Editing a nanobody against a sigma-70 region 2 protein

The target is an RNA polymerase sigma-70 region 2 domain-containing protein from Bacteroidota, possibly just one domain of it.

Target sequence: MTISEYNSCVDSFSDGVYRFILKNLKDTEVAHDIVQESFLKLWIKRKEVDSSKGKSYLFTTAYHTMIDYIRKNSRSIFEVTP

Starting nanobody, numbered sequentially: EVQLVESGGGLVQTGGSLRLSCTASGSLSSLSTLGWYRQVPGTQYELVAGITRRGFIAYEDSVKGRFTISRDNAKNTLYLQMNSLKPEDTGMYYCAGDKFLSRRRSWGQGTQVTVSS

Folding the sequences together gives this model.
Amino acid sequence: MTISEYNSCVDSFSDGVYRFILKNLKDTEVAHDIVQESFLKLWIKRKEVDSSKGKSYLFTTAYHTMIDYIRKNSRSIFEVTP
Amino acid sequence: EVQLVESGGGLVQTGGSLRLSCTASGSLSSLSTLGWYRQVPGTQYELVAGITRRGFIAYEDSVKGRFTISRDNAKNTLYLQMNSLKPEDTGMYYCAGDKFLSRRRSWGQGTQVTVSS
Repeated sequence: MTISEYNSCVDSFSDGVYRFILKNLKDTEVAHDIVQESFLKLWIKRKEVDSSKGKSYLFTTAYHTMIDYIRKNSRSIFEVTP
Repeated sequence: EVQLVESGGGLVQTGGSLRLSCTASGSLSSLSTLGWYRQVPGTQYELVAGITRRGFIAYEDSVKGRFTISRDNAKNTLYLQMNSLKPEDTGMYYCAGDKFLSRRRSWGQGTQVTVSS
């Protein structure tokens, strides 16, 4: 996708992705960080992603980014003695 | 309310190096995403390099391997080390927060980078 198509994709789906992440994590700052990271990941791959696939790529990327965060946070909790 | 001031631009020959600095008046760690942007006259701003609060780093393909973004929260400073400079890297470089944080977005005045052949 082009720079213009990337910007349109982010503008169109940013709120939806944010609400999806926030619903699962319930932490506004972490949700913002995950969304921001997901946008940068799409930016890196933008030339390989069709604009028609931008929504699905963005949501899938955000989901995987969130899962990685949860795993690291859970492992940190177990590693820190209660 | 965070103010950003860029420095370190200049004229350099092809293959040369420059280090851009962006000093914040407030806490740099309060921004979710920081980035260096460049503009060729008549175009939109293009992200050159970005870094998130969590430390994820992204580069534009054309600068990958040549540019390094970093930050020093103790000095409230964002850096862009630019190596192996090419004439295509010529432009006005801006330090800014990500567009996604838009209402409190801070932009510097910009610093000119000119790479001669």

Every structure and effect here comes from computed predictions of the interface, not from measurement.

The first mutant, p.Gly50Leu + p.Arg53Lys, is predicted to impair binding greatly. In the binder's CDR2 loop, Gly50 originally grazes target Leu40, while Arg53 forms a salt bridge with target Asp33. The edits add bulk and keep the charge, but the mutant cannot be placed reliably, so contacts do not explain the loss. The starting nanobody remains the working design.

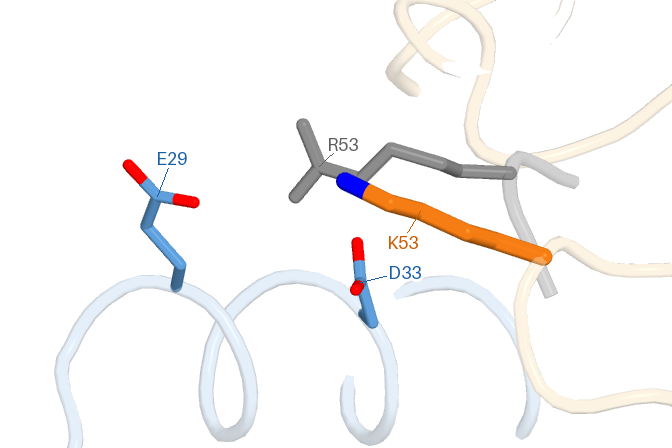
Binder edit p.Arg53Lys is shown with the old side chain gray, the new one orange, and target Glu29 and Asp33 blue. These views use one predicted model apiece and draw its polar contacts as dashes; only those that persist from model to model count as bonds in the text.

The pair p.Gly50Glu + p.Arg54Leu is computed to be unfavorable and is dropped. Binder Arg54 normally pairs with target Glu37, which leucine cannot do, and the glutamate would bring charge near hydrophobic target Leu40. Either could hurt, though no dependable pose shows which.

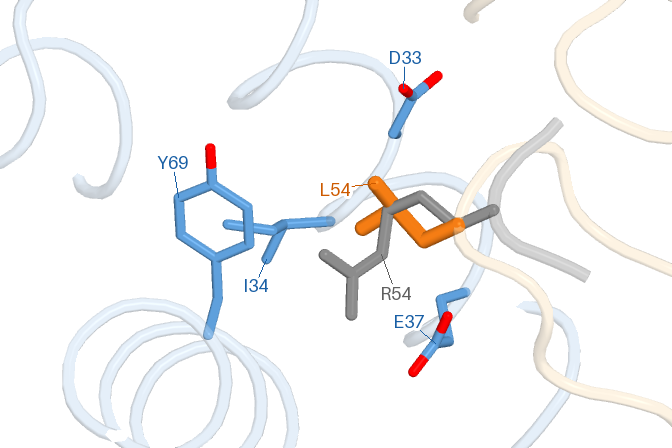
Binder edit p.Arg54Leu appears with target Asp33 and Glu37.

Combining p.Ala58Leu + p.Leu101Thr is predicted to impair binding, so neither is kept. Binder Ala58 rests against target Leu40 and Ile44, where leucine might be crowded, while Leu101 in CDR3 only brushes target Gln36. The new contacts are uncertain.

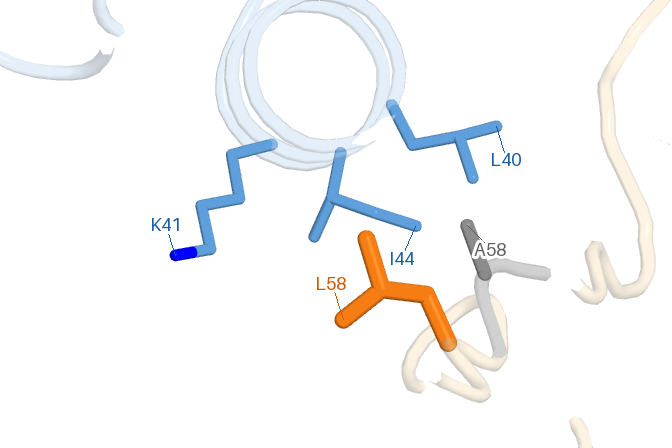
Binder edit p.Ala58Leu appears with target Leu40, Lys41 and Ile44.

On its own, p.Lys99Pro is predicted to improve binding and enters the working design. Binder Lys99 has no stable contact, and proline merely grazes target Gln36. Elsewhere, binder Ser32 and Thr33 gain packing against target Asp33 and Gln36 respectively, and binder Phe100 trades target His32 for Tyr6. Proline restricts the backbone, so it may help by shaping CDR3.

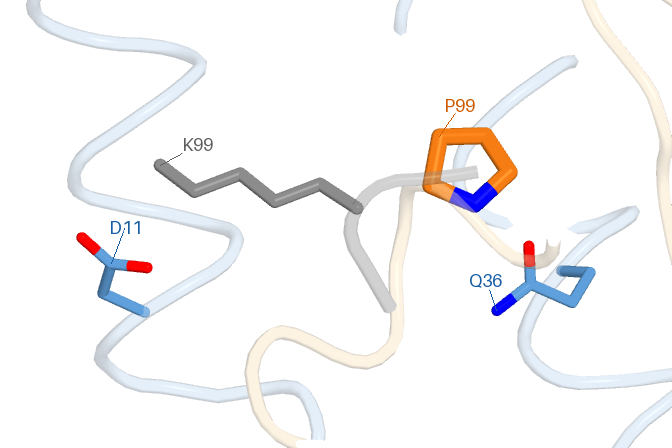
Binder edit p.Lys99Pro appears with target Asp11 and Gln36.

The mutant p.Thr33Ser + p.Ser102Lys is computed to be favorable, and both edits carry forward. In the binder's CDR1, Thr33 by now only packs against target Gln36, whereas the smaller serine also hydrogen bonds to it. Binder Lys102 lies against target Asp11, which serine scarcely reached, bringing opposite charges together. Binder Ser32 and Asp98 also settle against target Gln36. Either edit could account for the gain.

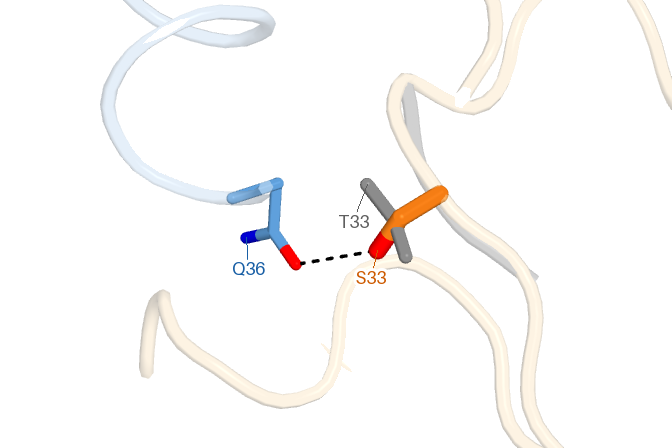
Binder edit p.Thr33Ser appears with target Gln36.

With p.Arg53Lys + p.Leu101Ile, predicted binding is essentially unchanged, and the working design stays. Binder Lys53 keeps the salt bridge to target Asp33 but loses one to Glu29. Binder Ile101 holds target Val35 but releases His32. This tolerance of lysine suggests that p.Gly50Leu was the main problem in the first mutant.

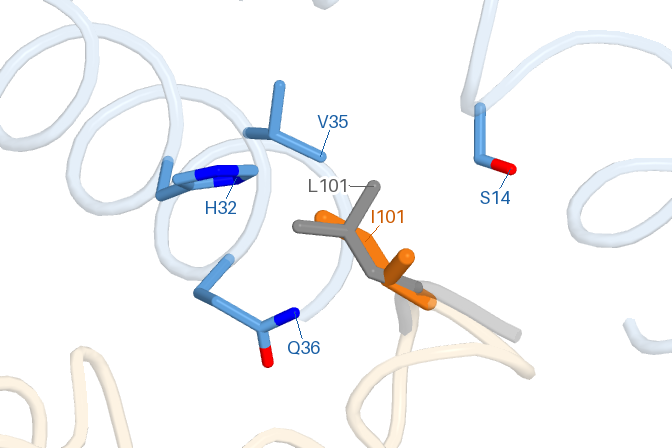
Binder edit p.Leu101Ile appears with target His32 and Val35.

Next, p.Leu34Val + p.Gly50Phe is predicted to improve binding and becomes the working design. Binder position 34 makes no lasting contact either way, but Phe50 packs against target Leu40, which glycine hardly reached. Binder Asp98 loses its packing on target Gln36. A flat ring may fit here in a way that branched leucine or charged glutamate does not, although the valine could contribute indirectly.

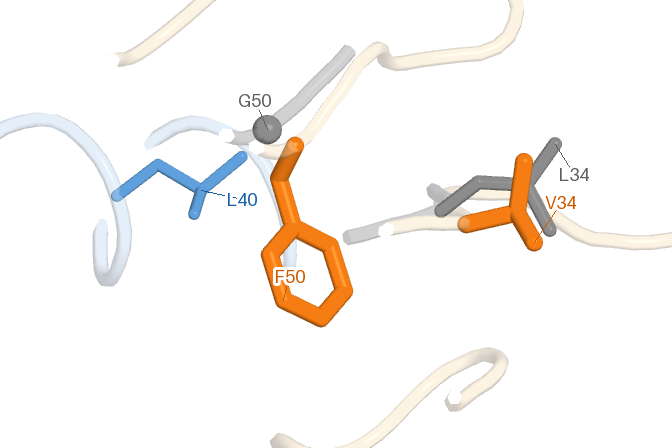
Binder edits p.Leu34Val + p.Gly50Phe appear with target Leu40.

The combination p.Ser33Asn + p.Phe100Pro is computed to be strongly unfavorable and is discarded. It replaces both the binder serine bonded to target Gln36 and the ring that contacts target Tyr6, Val10, Gln36, Phe39 and Leu40. Proline probably cannot cover that largely hydrophobic patch, but no trustworthy pose emerges.

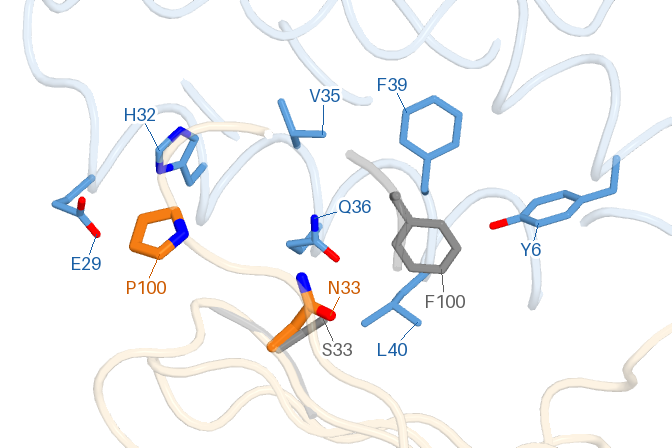
Binder edits p.Ser33Asn + p.Phe100Pro are laid onto the earlier pose, with target Tyr6, Gln36, Phe39 and Leu40.

Pairing p.Ser33Asn + p.Asp98Leu is predicted to impair binding severely, and neither is retained. The binder shifts: Asn33 meets target Leu40 instead of Gln36, while binder Leu98 packs against that glutamine. Binder Ser32 loses its hydrogen bonds to target Asp33. A new salt bridge from binder Arg103 to target Asp11 apparently fails to compensate.

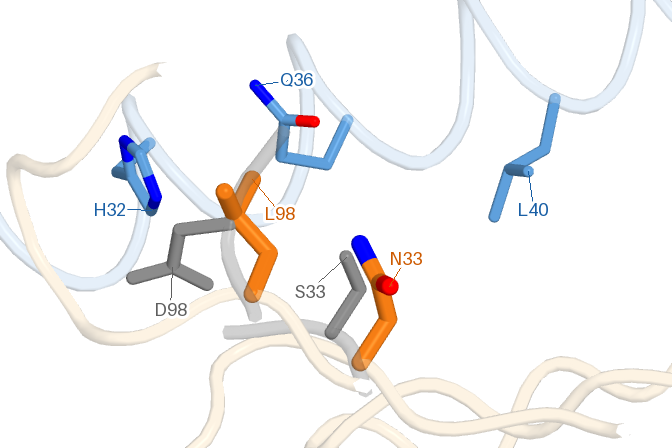
Binder edits p.Ser33Asn + p.Asp98Leu appear with target His32, Gln36 and Leu40.

For p.Phe50Tyr + p.Arg105Lys, the computed effect is highly unfavorable, leaving the working design intact. Binder Tyr50 still meets target Leu40, while Lys105 loses arginine's faint contact with target Asp11. Binder Glu60 and Arg104 lose hydrogen bonds to target Trp43 and His32 respectively, and binder Arg54 approaches the like-charged target Lys72. The added hydroxyl may suit a hydrophobic spot poorly, but neither edit is isolated.

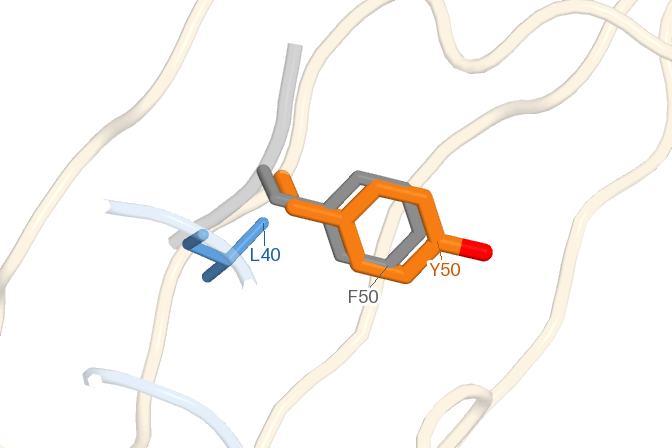
Binder edit p.Phe50Tyr appears with target Leu40.

The mutant p.Arg53Asn + p.Arg104Thr is predicted to impair binding and is set aside. Neutral Asn53 in the binder gives up the salt bridges to target Glu29 and Asp33. Binder Thr104 still touches target His32, but without arginine's hydrogen bond. Since lysine is tolerated at binder position 53, lost charge is a plausible contributor.

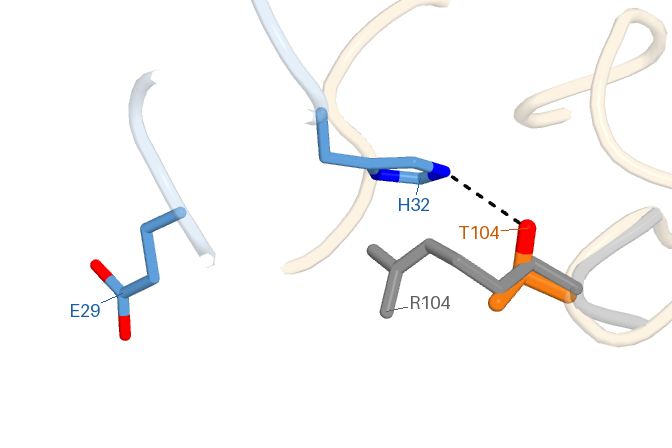
Binder edit p.Arg104Thr appears with target Glu29 and His32.

Together, p.Leu101Gly + p.Lys102Ser are computed to be roughly neutral and are not adopted. Binder position 101 loses its packing against target Ser14, Tyr18, His32 and Val35, and position 102 loses its salt bridge to target Asp11. Binder Arg104 also leaves target His32. The contacts do not explain why this costs so little.

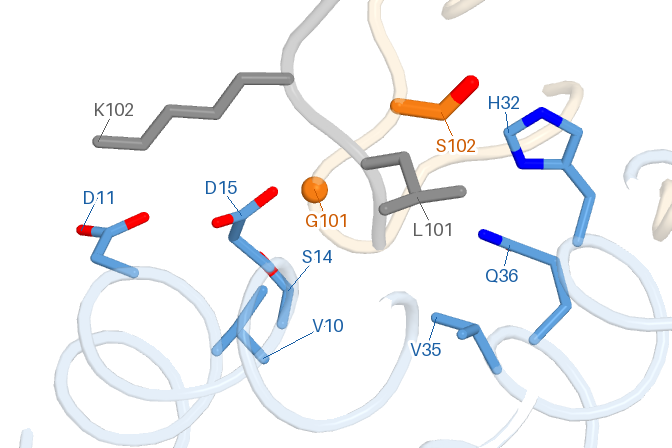
Binder edits p.Leu101Gly + p.Lys102Ser appear with target Asp11, Ser14, His32 and Val35.

Alone, p.Ser33Asn is predicted to impair binding greatly and is rejected. The binder's asparagine still packs against target Gln36 but hydrogen bonds to target Asp33 instead, while binder Ser32 loses its own bonds to that aspartate. The larger amide seems to disrupt this polar network, which could explain much of the loss in both earlier mutants carrying it.

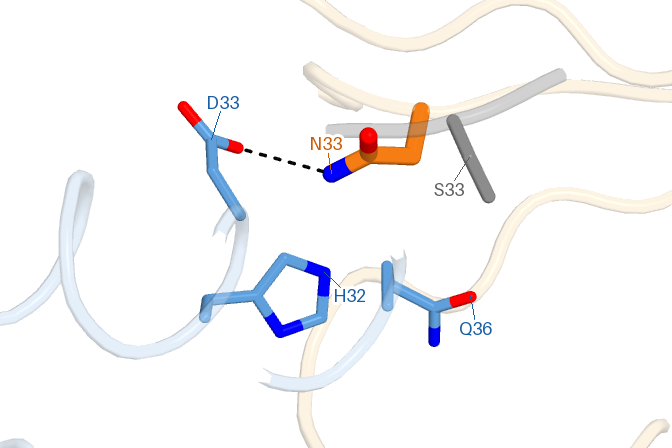
Binder edit p.Ser33Asn appears with target His32, Asp33 and Gln36.

The single edit p.Asp98Leu is computed to be unfavorable and is not kept. Where the binder's aspartate only skims target Gln36, leucine packs against both Gln36 and Leu40. However, binder Ser32 loses its packing and backbone hydrogen bond with target Asp33, and binder Phe100 exchanges target Tyr6 for His32 and Val35. The added packing may displace more useful interactions.

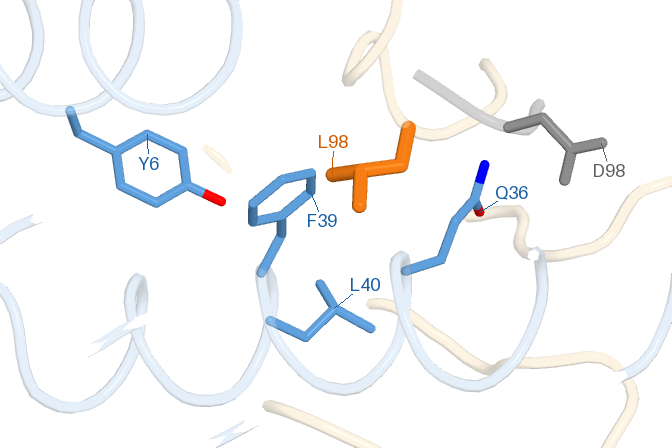
Binder edit p.Asp98Leu appears with target Tyr6, Gln36, Phe39 and Leu40.

Introducing p.Leu31Thr is predicted to impair binding sharply, so leucine stays. Neither residue at this binder position steadily touches the target, yet binder Ser32, Phe56 and Lys102 lose packing against target Gln36, Ile44 and Asp11 respectively. Direct contacts offer no explanation; leucine may support the shape of CDR1 from within.

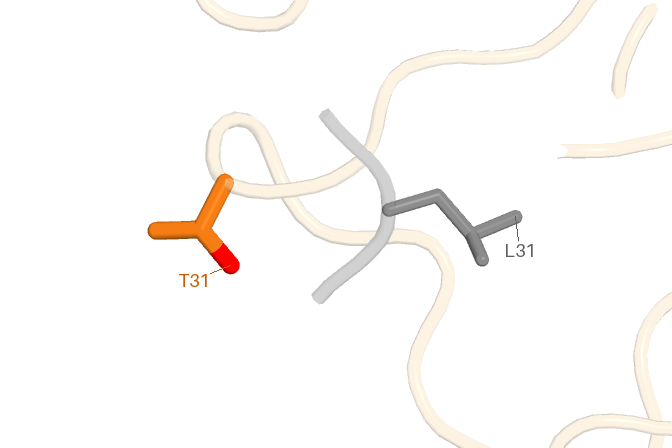
Binder edit p.Leu31Thr is shown with the old binder laid onto the new pose and no target residue close enough to draw.

By itself, p.Phe100Pro is computed to be strongly unfavorable and is dropped. The binder loses its ring from the patch around target Phe39, and proline only grazes target His32 and Asp33. The pose shifts, with binder Phe50 gaining target Ile44 but binder Ser32 losing packing against target His32 and Asp33. The ring probably acts as an anchor, though proline may also distort the loop.

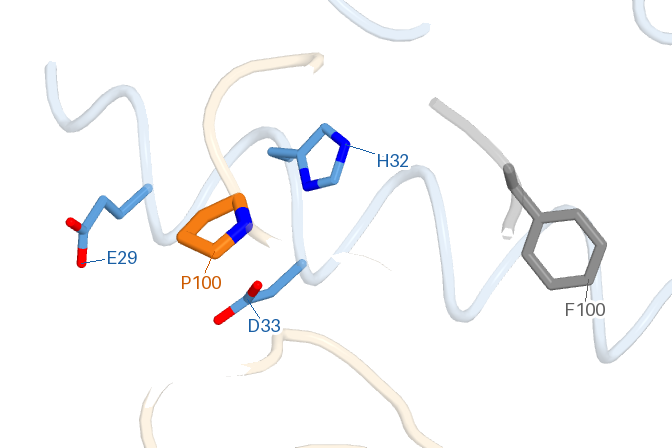
Binder edit p.Phe100Pro is shown with the old binder laid onto the new pose, beside target Glu29, His32 and Asp33.

The best design overall carries p.Thr33Ser + p.Leu34Val + p.Gly50Phe + p.Lys99Pro + p.Ser102Lys. Together these are predicted to improve binding greatly over the start, with a confidently modelled interface.

Final sequence: EVQLVESGGGLVQTGGSLRLSCTASGSLSSLSSVGWYRQVPGTQYELVAFITRRGFIAYEDSVKGRFTISRDNAKNTLYLQMNSLKPEDTGMYYCAGDPFLKRRRSWGQGTQVTVSS

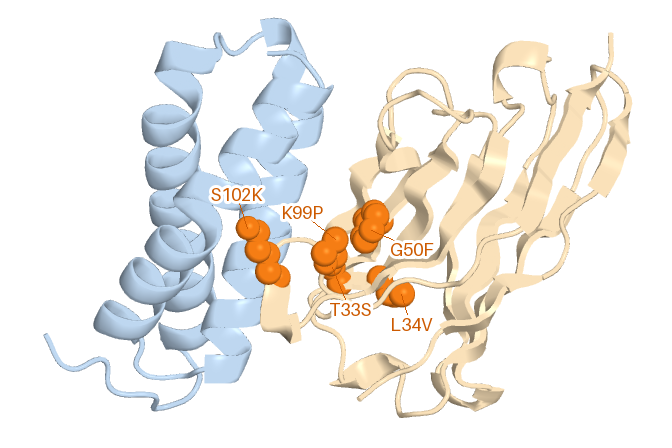
The final complex has the target pale blue, the binder pale orange, and side chains differing from the start as orange spheres.

Against this helical surface, the predictions favor hydrophobic cover beside a precise polar network. Binder Phe100, Phe50, Phe56 and small Ala58 gather around target Leu40, while binder framework residues Glu46, Leu47 and Glu60 meet target Trp43. Small hydroxyl side chains at binder positions 32 and 33 suit target Asp33 and Gln36, and positive charges at binder positions 53 and 54 complement target Glu29, Asp33 and Glu37. Binder Pro99 and Leu31 are favored despite little direct contact, whereas positions 101 and 102 appear more forgiving.

In the binder, the predictions argue against asparagine at 33, proline at 100, threonine at 31 and leucine at 98. Less certainly, because the edits come in pairs, they also disfavor leucine, glutamate or tyrosine at 50 and removing the positive charge at 53 or 54.